Designing a minibinder against the RsmI methylase

The target was a sequence annotated as the 16S rRNA C1402 (ribose-2'-O) methylase RsmI from Verrucomicrobiota, possibly a single domain of it. The site comprised an extended N-terminal strand, the loop after it, and a helical surface of mixed hydrophobic and polar residues.

Target sequence: MAVTSTVPLFGSSNVWTSITQMANTLNTETTQVVSDASTTDFSDPGAVVLLQMRVNQVTNAATAVSNLVKAIQEPSKNAVSNLR

Starting minibinder, 93 residues: MESFNKMVDLAVKLAEEDGEEEFAEKYKGTRIRIREEDGVFFVTVTVGEEGADIVEKLDNAKSDDEGMSIILDFIVDVNIELLEFILKKIASN

The predicted pose of the binder on its target:
């Protein structure tokens, strides 16, 4: 059984626009990984290594986006990023 | 959010072809849709019962910013789960 929620959003801030664009890029990159997995010759160790490297790269990017989303909810962390 | 919906549809198809029915049932029917009415954007999130936590979180959100962060967290979490599914598939071959 499907469960649905609808949320009204007004014009989003520049920060949310940027993170949304990063999320769209993640969705595209993950789609490519899923597609590649369906066509990968798993008996070819070079192809498997490349697929694994792509999975790791996109996973790292997804984790970074997750951290940015959480940082927006904690303004003190955003101020600390200027000290790096 | 057509990129998210396409991603999920492809992943569910792969899971069904691989015989991973629990994974496929978890994400089957998951959708994010956006529409605009009178200058206001409405984001509709549809999930199966296993995903009902996001619906409750969105219903209880205190602000547009909180709602947006919940949606983005969900999108990213789904990406990570799909990537972990592929990693498991690699490990079993």
């Amino acid at each position: 059984m499907a469960v649905t929620s609808t949320v009204p959003l007004f014009g989003s801030s520049n920060v949310w626009t940027s993170i949304t664009q990063m999320a769209n890029t993640l969705n595209t990159e993950t789609t490519q990984v899923v597609s590649d997995a369906s066509t990968t010759d798993f008996s070819d160790p070079g192809a498997v290594v490349l697929l694994q490297m792509r999975v790791n790269q996109v996973t790292n990017a997804a984790t970074a986006v997750s951290n940015l989303v959480k940082a927006i909810q904690e303004p003190s962390k955003n101020a600390v990023s200027n000290l790096r | 959010m057509e990129s998210f919906n396409k991603m999920v549809d492809l992943a569910v198809k792969l899971a069904e072809e691989d015989g991973e029915e629990e994974f496929a049932e978890k994400y089957k029917g998951t959708r994010i849709r956006i529409r605009e009415e009178d200058g206001v954007f409405f984001v509709t999130v549809t999930v199966g019962e296993e995903g009902a936590d996001i619906v409750e979180k969105l219903d209880n959100a205190k602000s547009d910013d909180e709602g947006m962060s919940i949606i983005l967290d969900f999108i990213v979490d789904v990406n990570i789960e799909l990537l972990e599914f592929i990693l498991k598939k690699i490990a079993s071959n």

All structures and outcomes described here were predicted by a model, and none was measured. In the starting complex, the binder's second strand paired with the target's Val3 to Leu9, with its third helix alongside, while its first and fourth helices lay against the target's helices. Each mutant was made from the best design so far and compared with it, and all mutations were in the binder.

The first mutant combined Val45 to Leu, Leu72 to Met, Asn79 to Arg and Lys89 to His. Val45 had paired with the backbone of target Ser5. In the fourth helix, Leu72 had touched target Trp16, Ile19 and Val69, Asn79 had rested on target Leu26 and hydrogen-bonded to Asn27 and Thr30, and Lys89 had met target Phe42. The mutant was far inferior by the score and was dropped. No reliable complex was predicted, so contacts could not identify the cause.

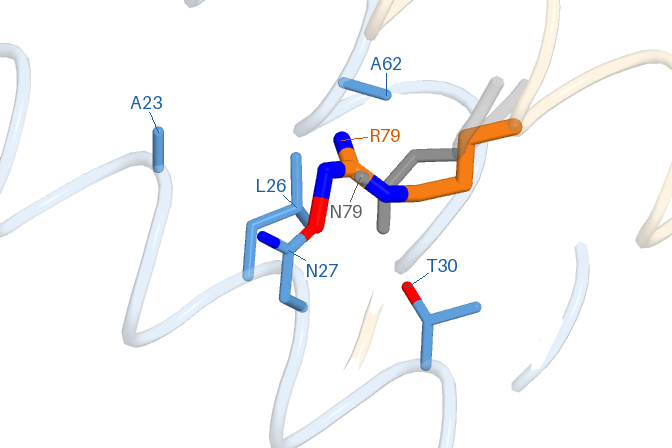
Binder Asn79 to Arg, with the old side chain gray, the new one orange, and target Ala23, Leu26, Asn27, Thr30 and Ala62 blue. These views use one predicted model apiece and draw its polar contacts as dashes; a bond that most other predictions lack is treated as absent in the text.

Asn79 to Ile, alone, replaced the amide that bonded to target Asn27 and Thr30. By the score it was inferior, and the starting design stayed. Isoleucine lay against target Leu26 and Thr30 but made neither hydrogen bond, probably leaving polar groups covered without partners.

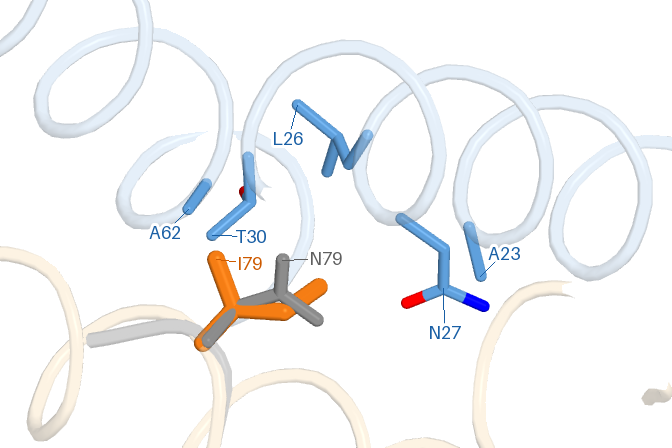
Binder Asn79 to Ile among target Leu26, Asn27 and Thr30.

Next came Ser3 to Pro, Phe41 to Arg, Ile80 to Phe and Leu87 to Arg. Ser3, early in the first helix, had hydrogen-bonded to target Asn24 and Asn27, and Phe41 had paired with and leaned on target Leu9. In the fourth helix, Ile80 had touched target Ala62, and Leu87 target Val55. This mutant was superior by the score, and all four mutations were carried forward. Phe80 spread across target Thr59, Ala62 and Thr63, while Arg87 kept the old contact and added hydrogen bonds to target Asn56 and Thr59. Pro3 merely rested on target Asn24, and Arg41 kept the backbone pairing. Broader coverage by the fourth helix was a plausible reason, though no mutation was isolated.

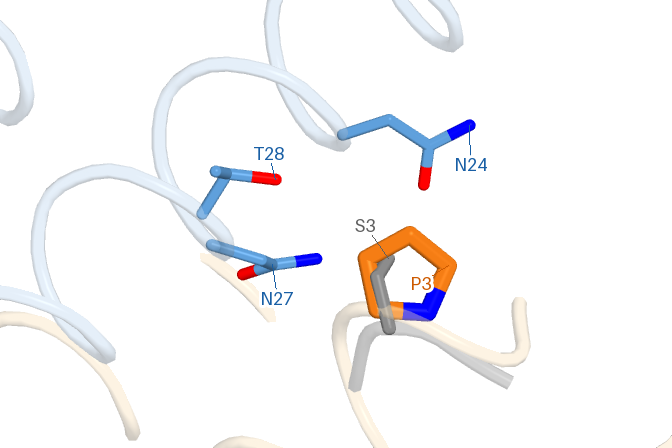
Binder Ser3 to Pro beside target Asn24, Asn27 and Thr28.

Ala52 to Ser altered a third-helix residue that only grazed target Val3. The score was essentially unchanged, and the mutation was not kept. Serine found no lasting partner on the target, as might be expected at the edge of an interface.

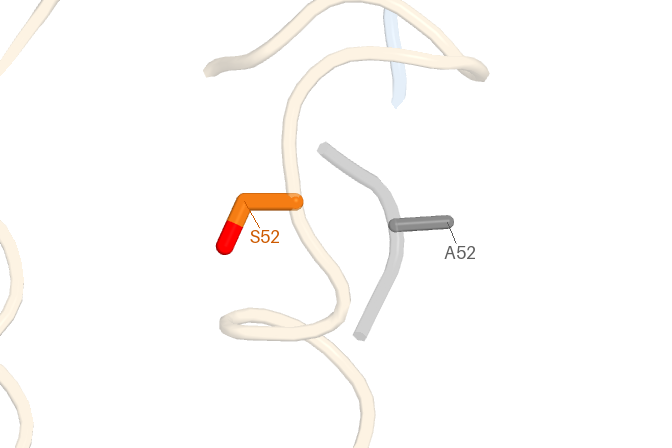
Binder Ala52 to Ser, with the old binder laid onto the new pose and no target residue near enough to draw.

Ser69 to Leu enlarged a fourth-helix residue lying against target Gln73. It came out level by the score and was set aside. Leucine also reached target Trp16, but the added hydrophobic contact apparently brought little.

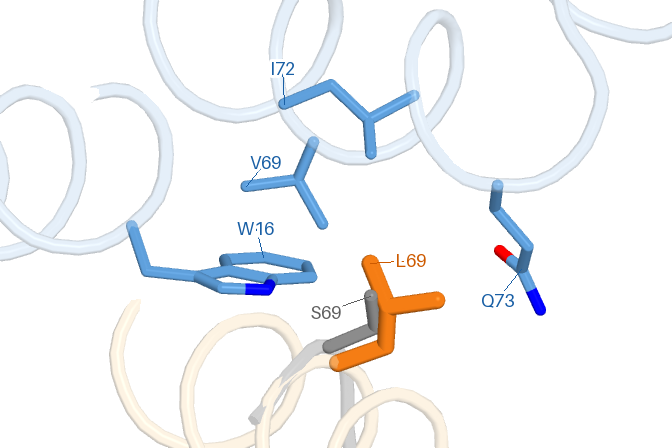
Binder Ser69 to Leu near target Trp16, Val69, Ile72 and Gln73.

Another mutant joined Lys6 to Arg, Leu72 to Ile, Ile86 to Gln and Asn93 to Ser. Lys6 had brushed target Thr31, Leu72 had sat against target Trp16, Ile19 and Val69, Ile86 among target Val33, Val34, Ala37 and Val55, and Asn93 on target Phe42. It scored about the same and was not adopted. Ile72 and Ser93 preserved their contacts, Arg6 had no steady one, and Gln86 only skimmed its hydrophobic patch. The contacts did not explain why that loosening was tolerated.

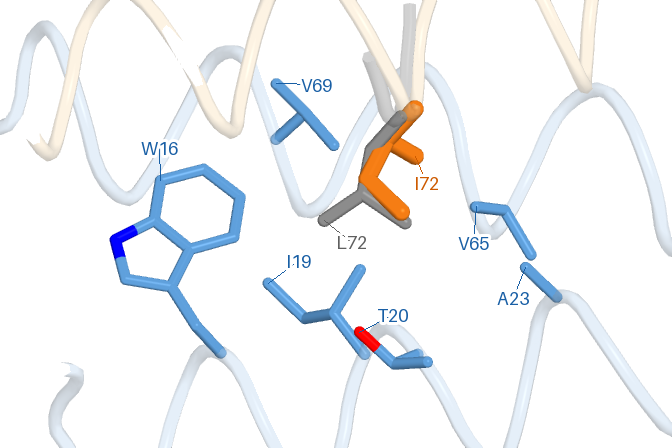
Binder Leu72 to Ile facing target Trp16, Ile19 and Val69.

Asp64 to Val, Asn79 to Ser, Ile86 to Tyr and Asn93 to Leu were tried together. Asp64 had touched target Leu9 and Phe10 and bonded to the backbone of Phe10 and Gly11. Asn79 had bridged target Asn27 and Thr30, Ile86 had filled the patch around target Val33, and Asn93 had met target Phe42. The result was far inferior by the score and was discarded. Val64 lost the loop hydrogen bonds, Ser79 lost the bond to target Thr30, and Tyr86 held only target Val34 and Ala37. Leu93 stayed in contact, but binder Lys89 came away from the target. Several losses may have added up.

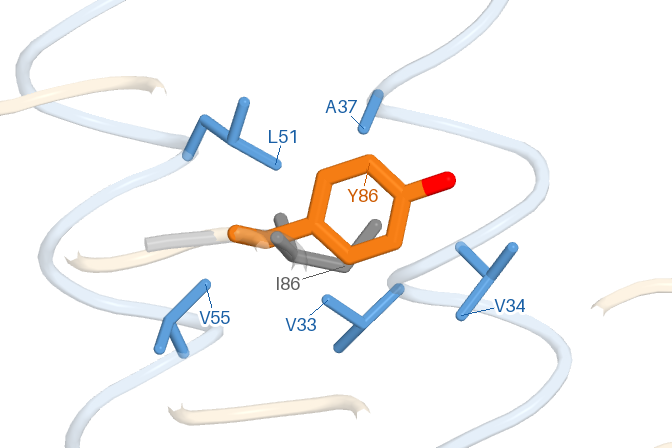
Binder Ile86 to Tyr near target Val33, Val34, Ala37 and Val55.

Asn79 to Trp put a large ring in place of the amide beside target Leu26, Asn27 and Thr30. By the score this was far inferior, and asparagine stayed. Tryptophan reached target Ala23, Ala62 and Val65 and still bonded to Asn27, but lost Thr30, while binder Ala11, Val76 and Leu83 each lost a contact. Its bulk probably wedged the helices apart.

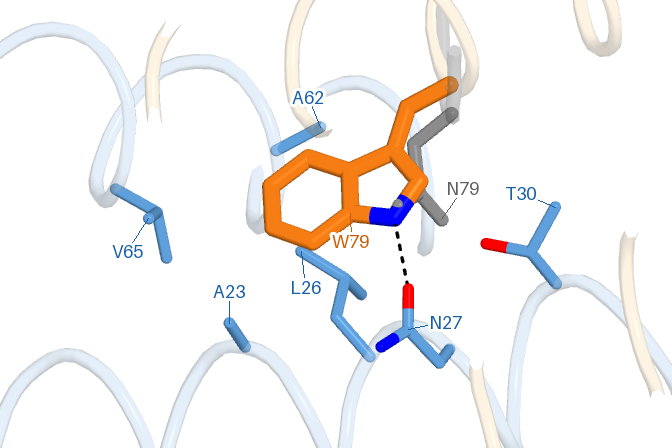
Binder Asn79 to Trp among target Ala23, Leu26, Asn27, Thr30, Ala62 and Val65.

Val45 to Leu, now alone, changed the strand residue paired with target Ser5. The mutant was comparable by the score and was not kept. The hydrogen bond survived, presumably because it used only backbone atoms. This mutation alone was thus unlikely to explain the first mutant's result.

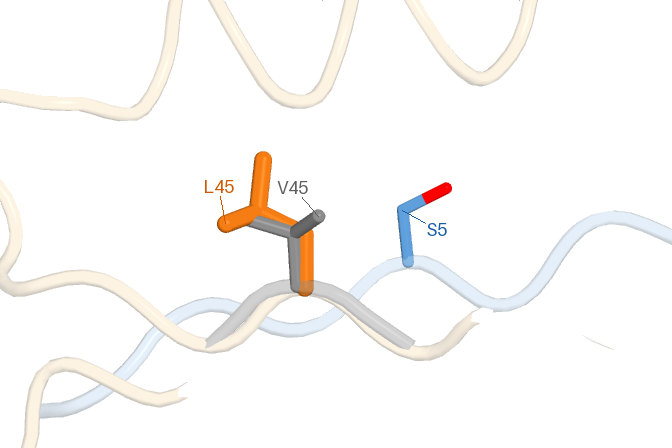
Binder Val45 to Leu opposite target Ser5.

Asn79 to Glu offered target Asn27 and Thr30 a longer, charged partner in place of the amide. It proved inferior by the score and was dropped. Glutamate bonded to both, yet binder Phe80 lost target Thr59 and binder Leu83 lost target Thr30. Hydrogen bonding alone therefore seemed insufficient, with size and perhaps charge also mattering.

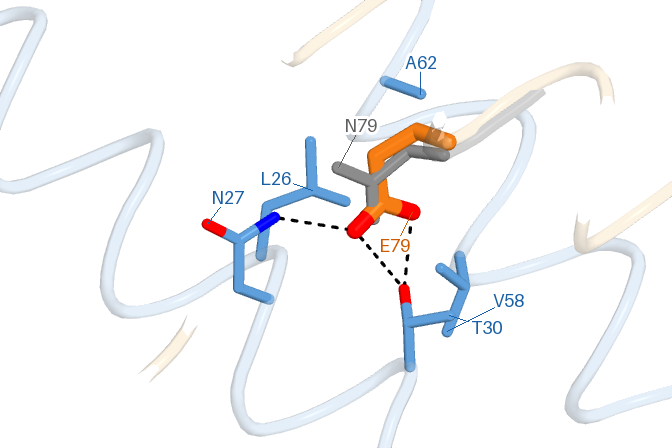
Binder Asn79 to Glu beside target Leu26, Asn27 and Thr30.

The next mutant carried Leu10 to Ala, Thr46 to Ile, Val55 to Ala and Val76 to Ile. Leu10, in the first helix, had touched target Val34 and Ser35, and Thr46 had bonded to target Thr4. Binder Val55 had covered target Val3 to Ser5, and Val76 had met target Val65 and Ser66. The score hardly moved, and none was retained. Ile76 kept both neighbors, while the other three made only glancing contact, suggesting some slack at those positions.

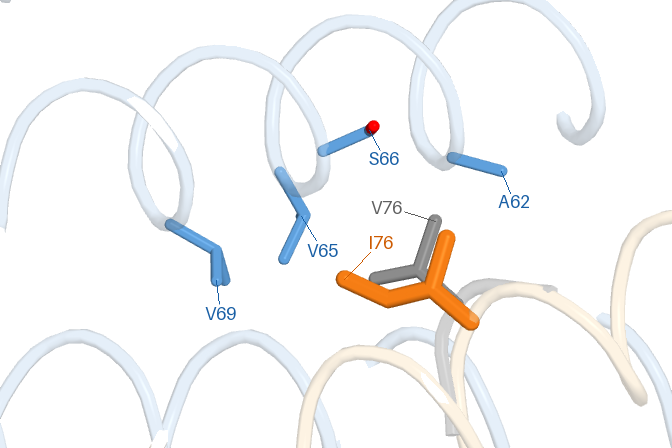
Binder Val76 to Ile near target Ala62, Val65, Ser66 and Val69.

Val43 to Ile, Met68 to Leu, Ser69 to Arg and Asp73 to Asn followed. Val43 had paired with target Val7 and touched Leu9, and Met68 had lain against target Leu9 and Trp16. Ser69 had touched target Gln73, to which Asp73 hydrogen-bonded. This mutant was on a par by the score and was left behind. Ile43 and Leu68 kept their contacts, as similar hydrophobic residues often do. Asn73 lost its bond, perhaps offset by Arg69 touching target Trp16 and bonding to the backbone of target Ile72.

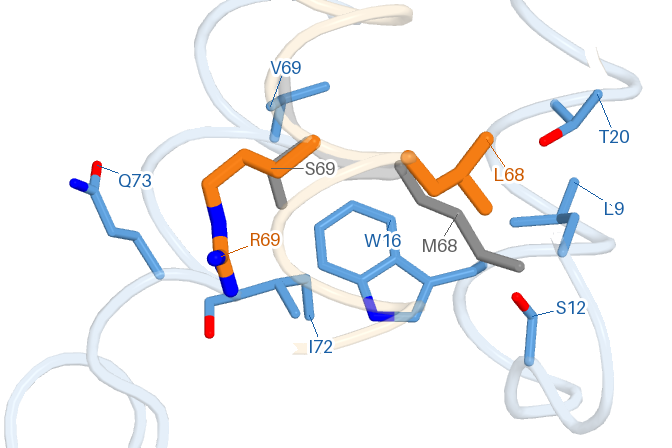
Binder Ser69 to Arg and Met68 to Leu near target Leu9, Trp16, Ile72 and Gln73.

Pro3 to Ser and Arg87 to Leu restored two starting residues, alongside Leu10 to Ala and Glu16 to Lys. Pro3 had touched target Asn24, Arg87 target Val55, Asn56 and Thr59, and Leu10 target Val34 and Ser35, while Glu16 had no regular partner. By the score the mutant was equivalent, and it was not adopted. Ser3 regained its hydrogen bonds, Leu87 lost those of arginine, Ala10 made only faint contact and Lys16 stayed clear. Neither Pro3 nor Arg87 appeared essential.

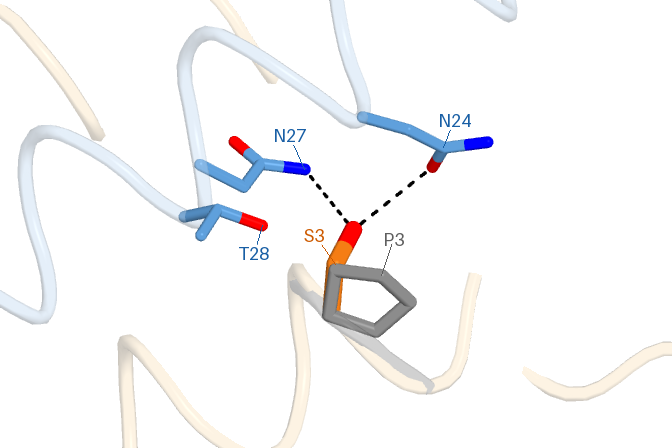
Binder Pro3 to Ser beside target Asn24, Asn27 and Thr28.

Arg41 to Tyr changed the strand residue paired with target Leu9. The score stayed much the same, so arginine remained. Tyrosine made the same backbone bond, suggesting that the side chain mattered little here.

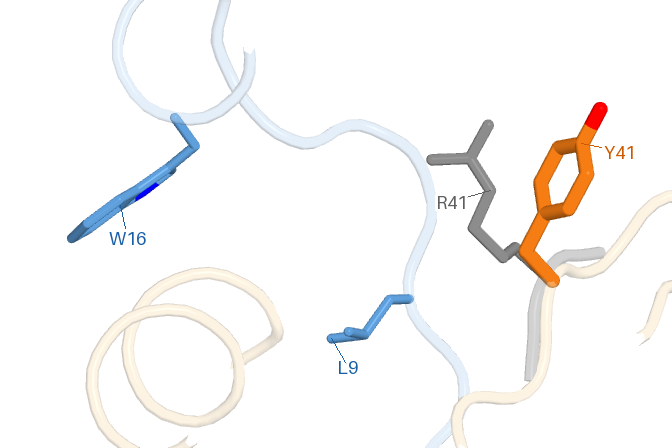
Binder Arg41 to Tyr near target Leu9 and Trp16.

Gly67 to Lys added a side chain at a fourth-helix position with no stable target contact. It was superior by the score and became the best design so far. Lysine lay along target Val7 and Leu9 and hydrogen-bonded to the backbone of Pro8, although binder Asp64 stopped resting on target Phe10. Its hydrocarbon stem probably suited the hydrophobic strand while its amine reached a carbonyl. Replacing glycine may also have steadied the helix.

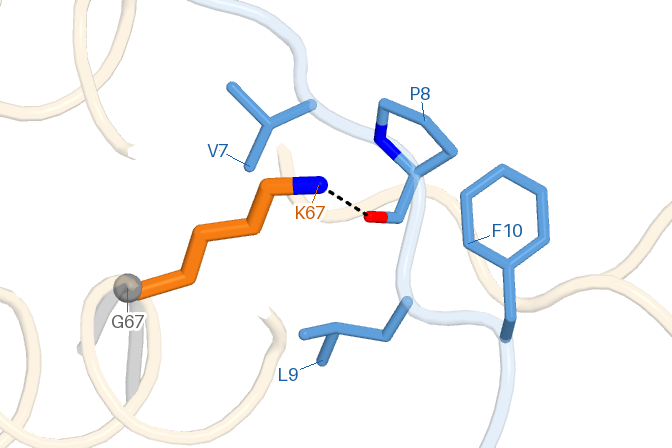
Binder Gly67 to Lys beside target Val7, Pro8, Leu9 and Phe10.

Pro3 to Ser, Phe42 to Tyr, Phe80 to Ile and Asn93 to Arg were made on that design. Pro3 had touched target Asn24, binder Phe42 target Thr6 and Pro8, Phe80 target Ala62 and Thr63, and Asn93 the target's own Phe42. The combination was inferior by the score and was rejected. Tyr42 and Arg93 kept their contacts and Ser3 recovered its hydrogen bonds, but Ile80 reached only target Ala62, and binder Leu72 lost target Val69. Losing the ring at position 80 was a plausible but unproven cause.

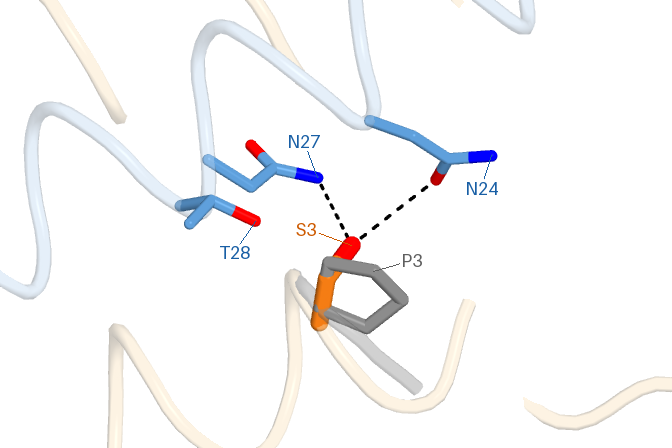
Binder Pro3 to Ser with target Asn24, Asn27 and Thr28.

A further mutant combined Leu10 to Tyr, Phe42 to Met, Glu49 to Phe and Lys67 to Gly. Leu10 had met target Val34 and Ser35, Phe42 target Thr6 and Pro8, the loop residue Glu49 target Met1, and Lys67 target Val7 to Leu9. By the score it was inferior, and it was not kept. Tyr10 shifted to target Thr31 and Ser35, Met42 held its contacts, Phe49 kept only the backbone bond, and Gly67 lost hold of the strand. Undoing the lysine's gain probably contributed, though the other mutations may have too.

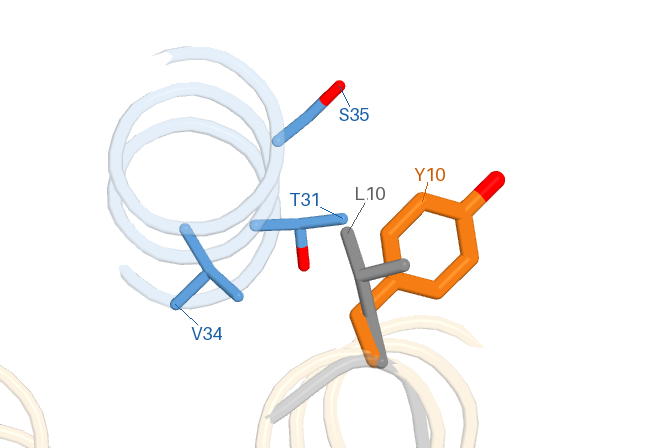
Binder Leu10 to Tyr near target Thr31, Val34 and Ser35.

The best design overall, superior to the start by the score and with a confidently predicted interface, carried Ser3 to Pro, Phe41 to Arg, Gly67 to Lys, Ile80 to Phe and Leu87 to Arg.

Its sequence: MEPFNKMVDLAVKLAEEDGEEEFAEKYKGTRIRIREEDGVRFVTVTVGEEGADIVEKLDNAKSDDEKMSIILDFIVDVNFELLEFIRKKIASN

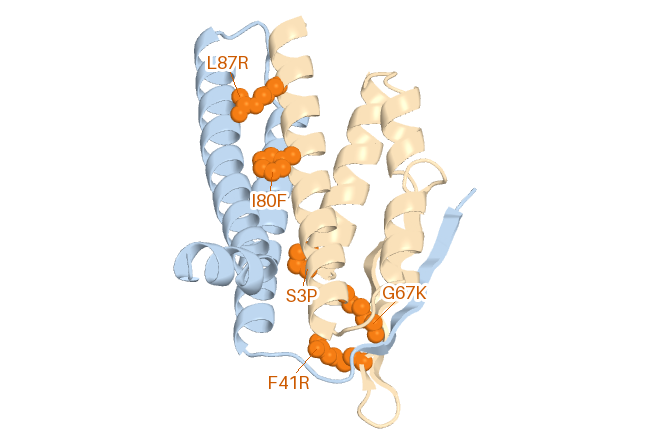
The whole final complex, with the target pale blue, the binder pale orange and side chains that differ from the start as orange spheres.

Against this target, the predictions favored a binder strand whose residues 41, 43, 45 and 47 paired with the target's N-terminal backbone, with some freedom in the side chains tested. Beside it they favored a long helix with hydrophobic residues at 68, 72, 76, 83, 86 and 90, although glutamine was tolerated at 86 and neither 83 nor 90 was varied. The clearest preferences in the binder were lysine at 67, reaching across to the target strand, and asparagine at 79, small and neutral enough to bridge target Asn27 and Thr30. Phenylalanine at 80 was probably helpful, on evidence from combined mutations only, while binder positions 3, 52, 69 and 87 appeared permissive. The predictions argued against glycine at 67 and against a hydrophobic, bulky or acidic residue at 79, even one that touched more of the target.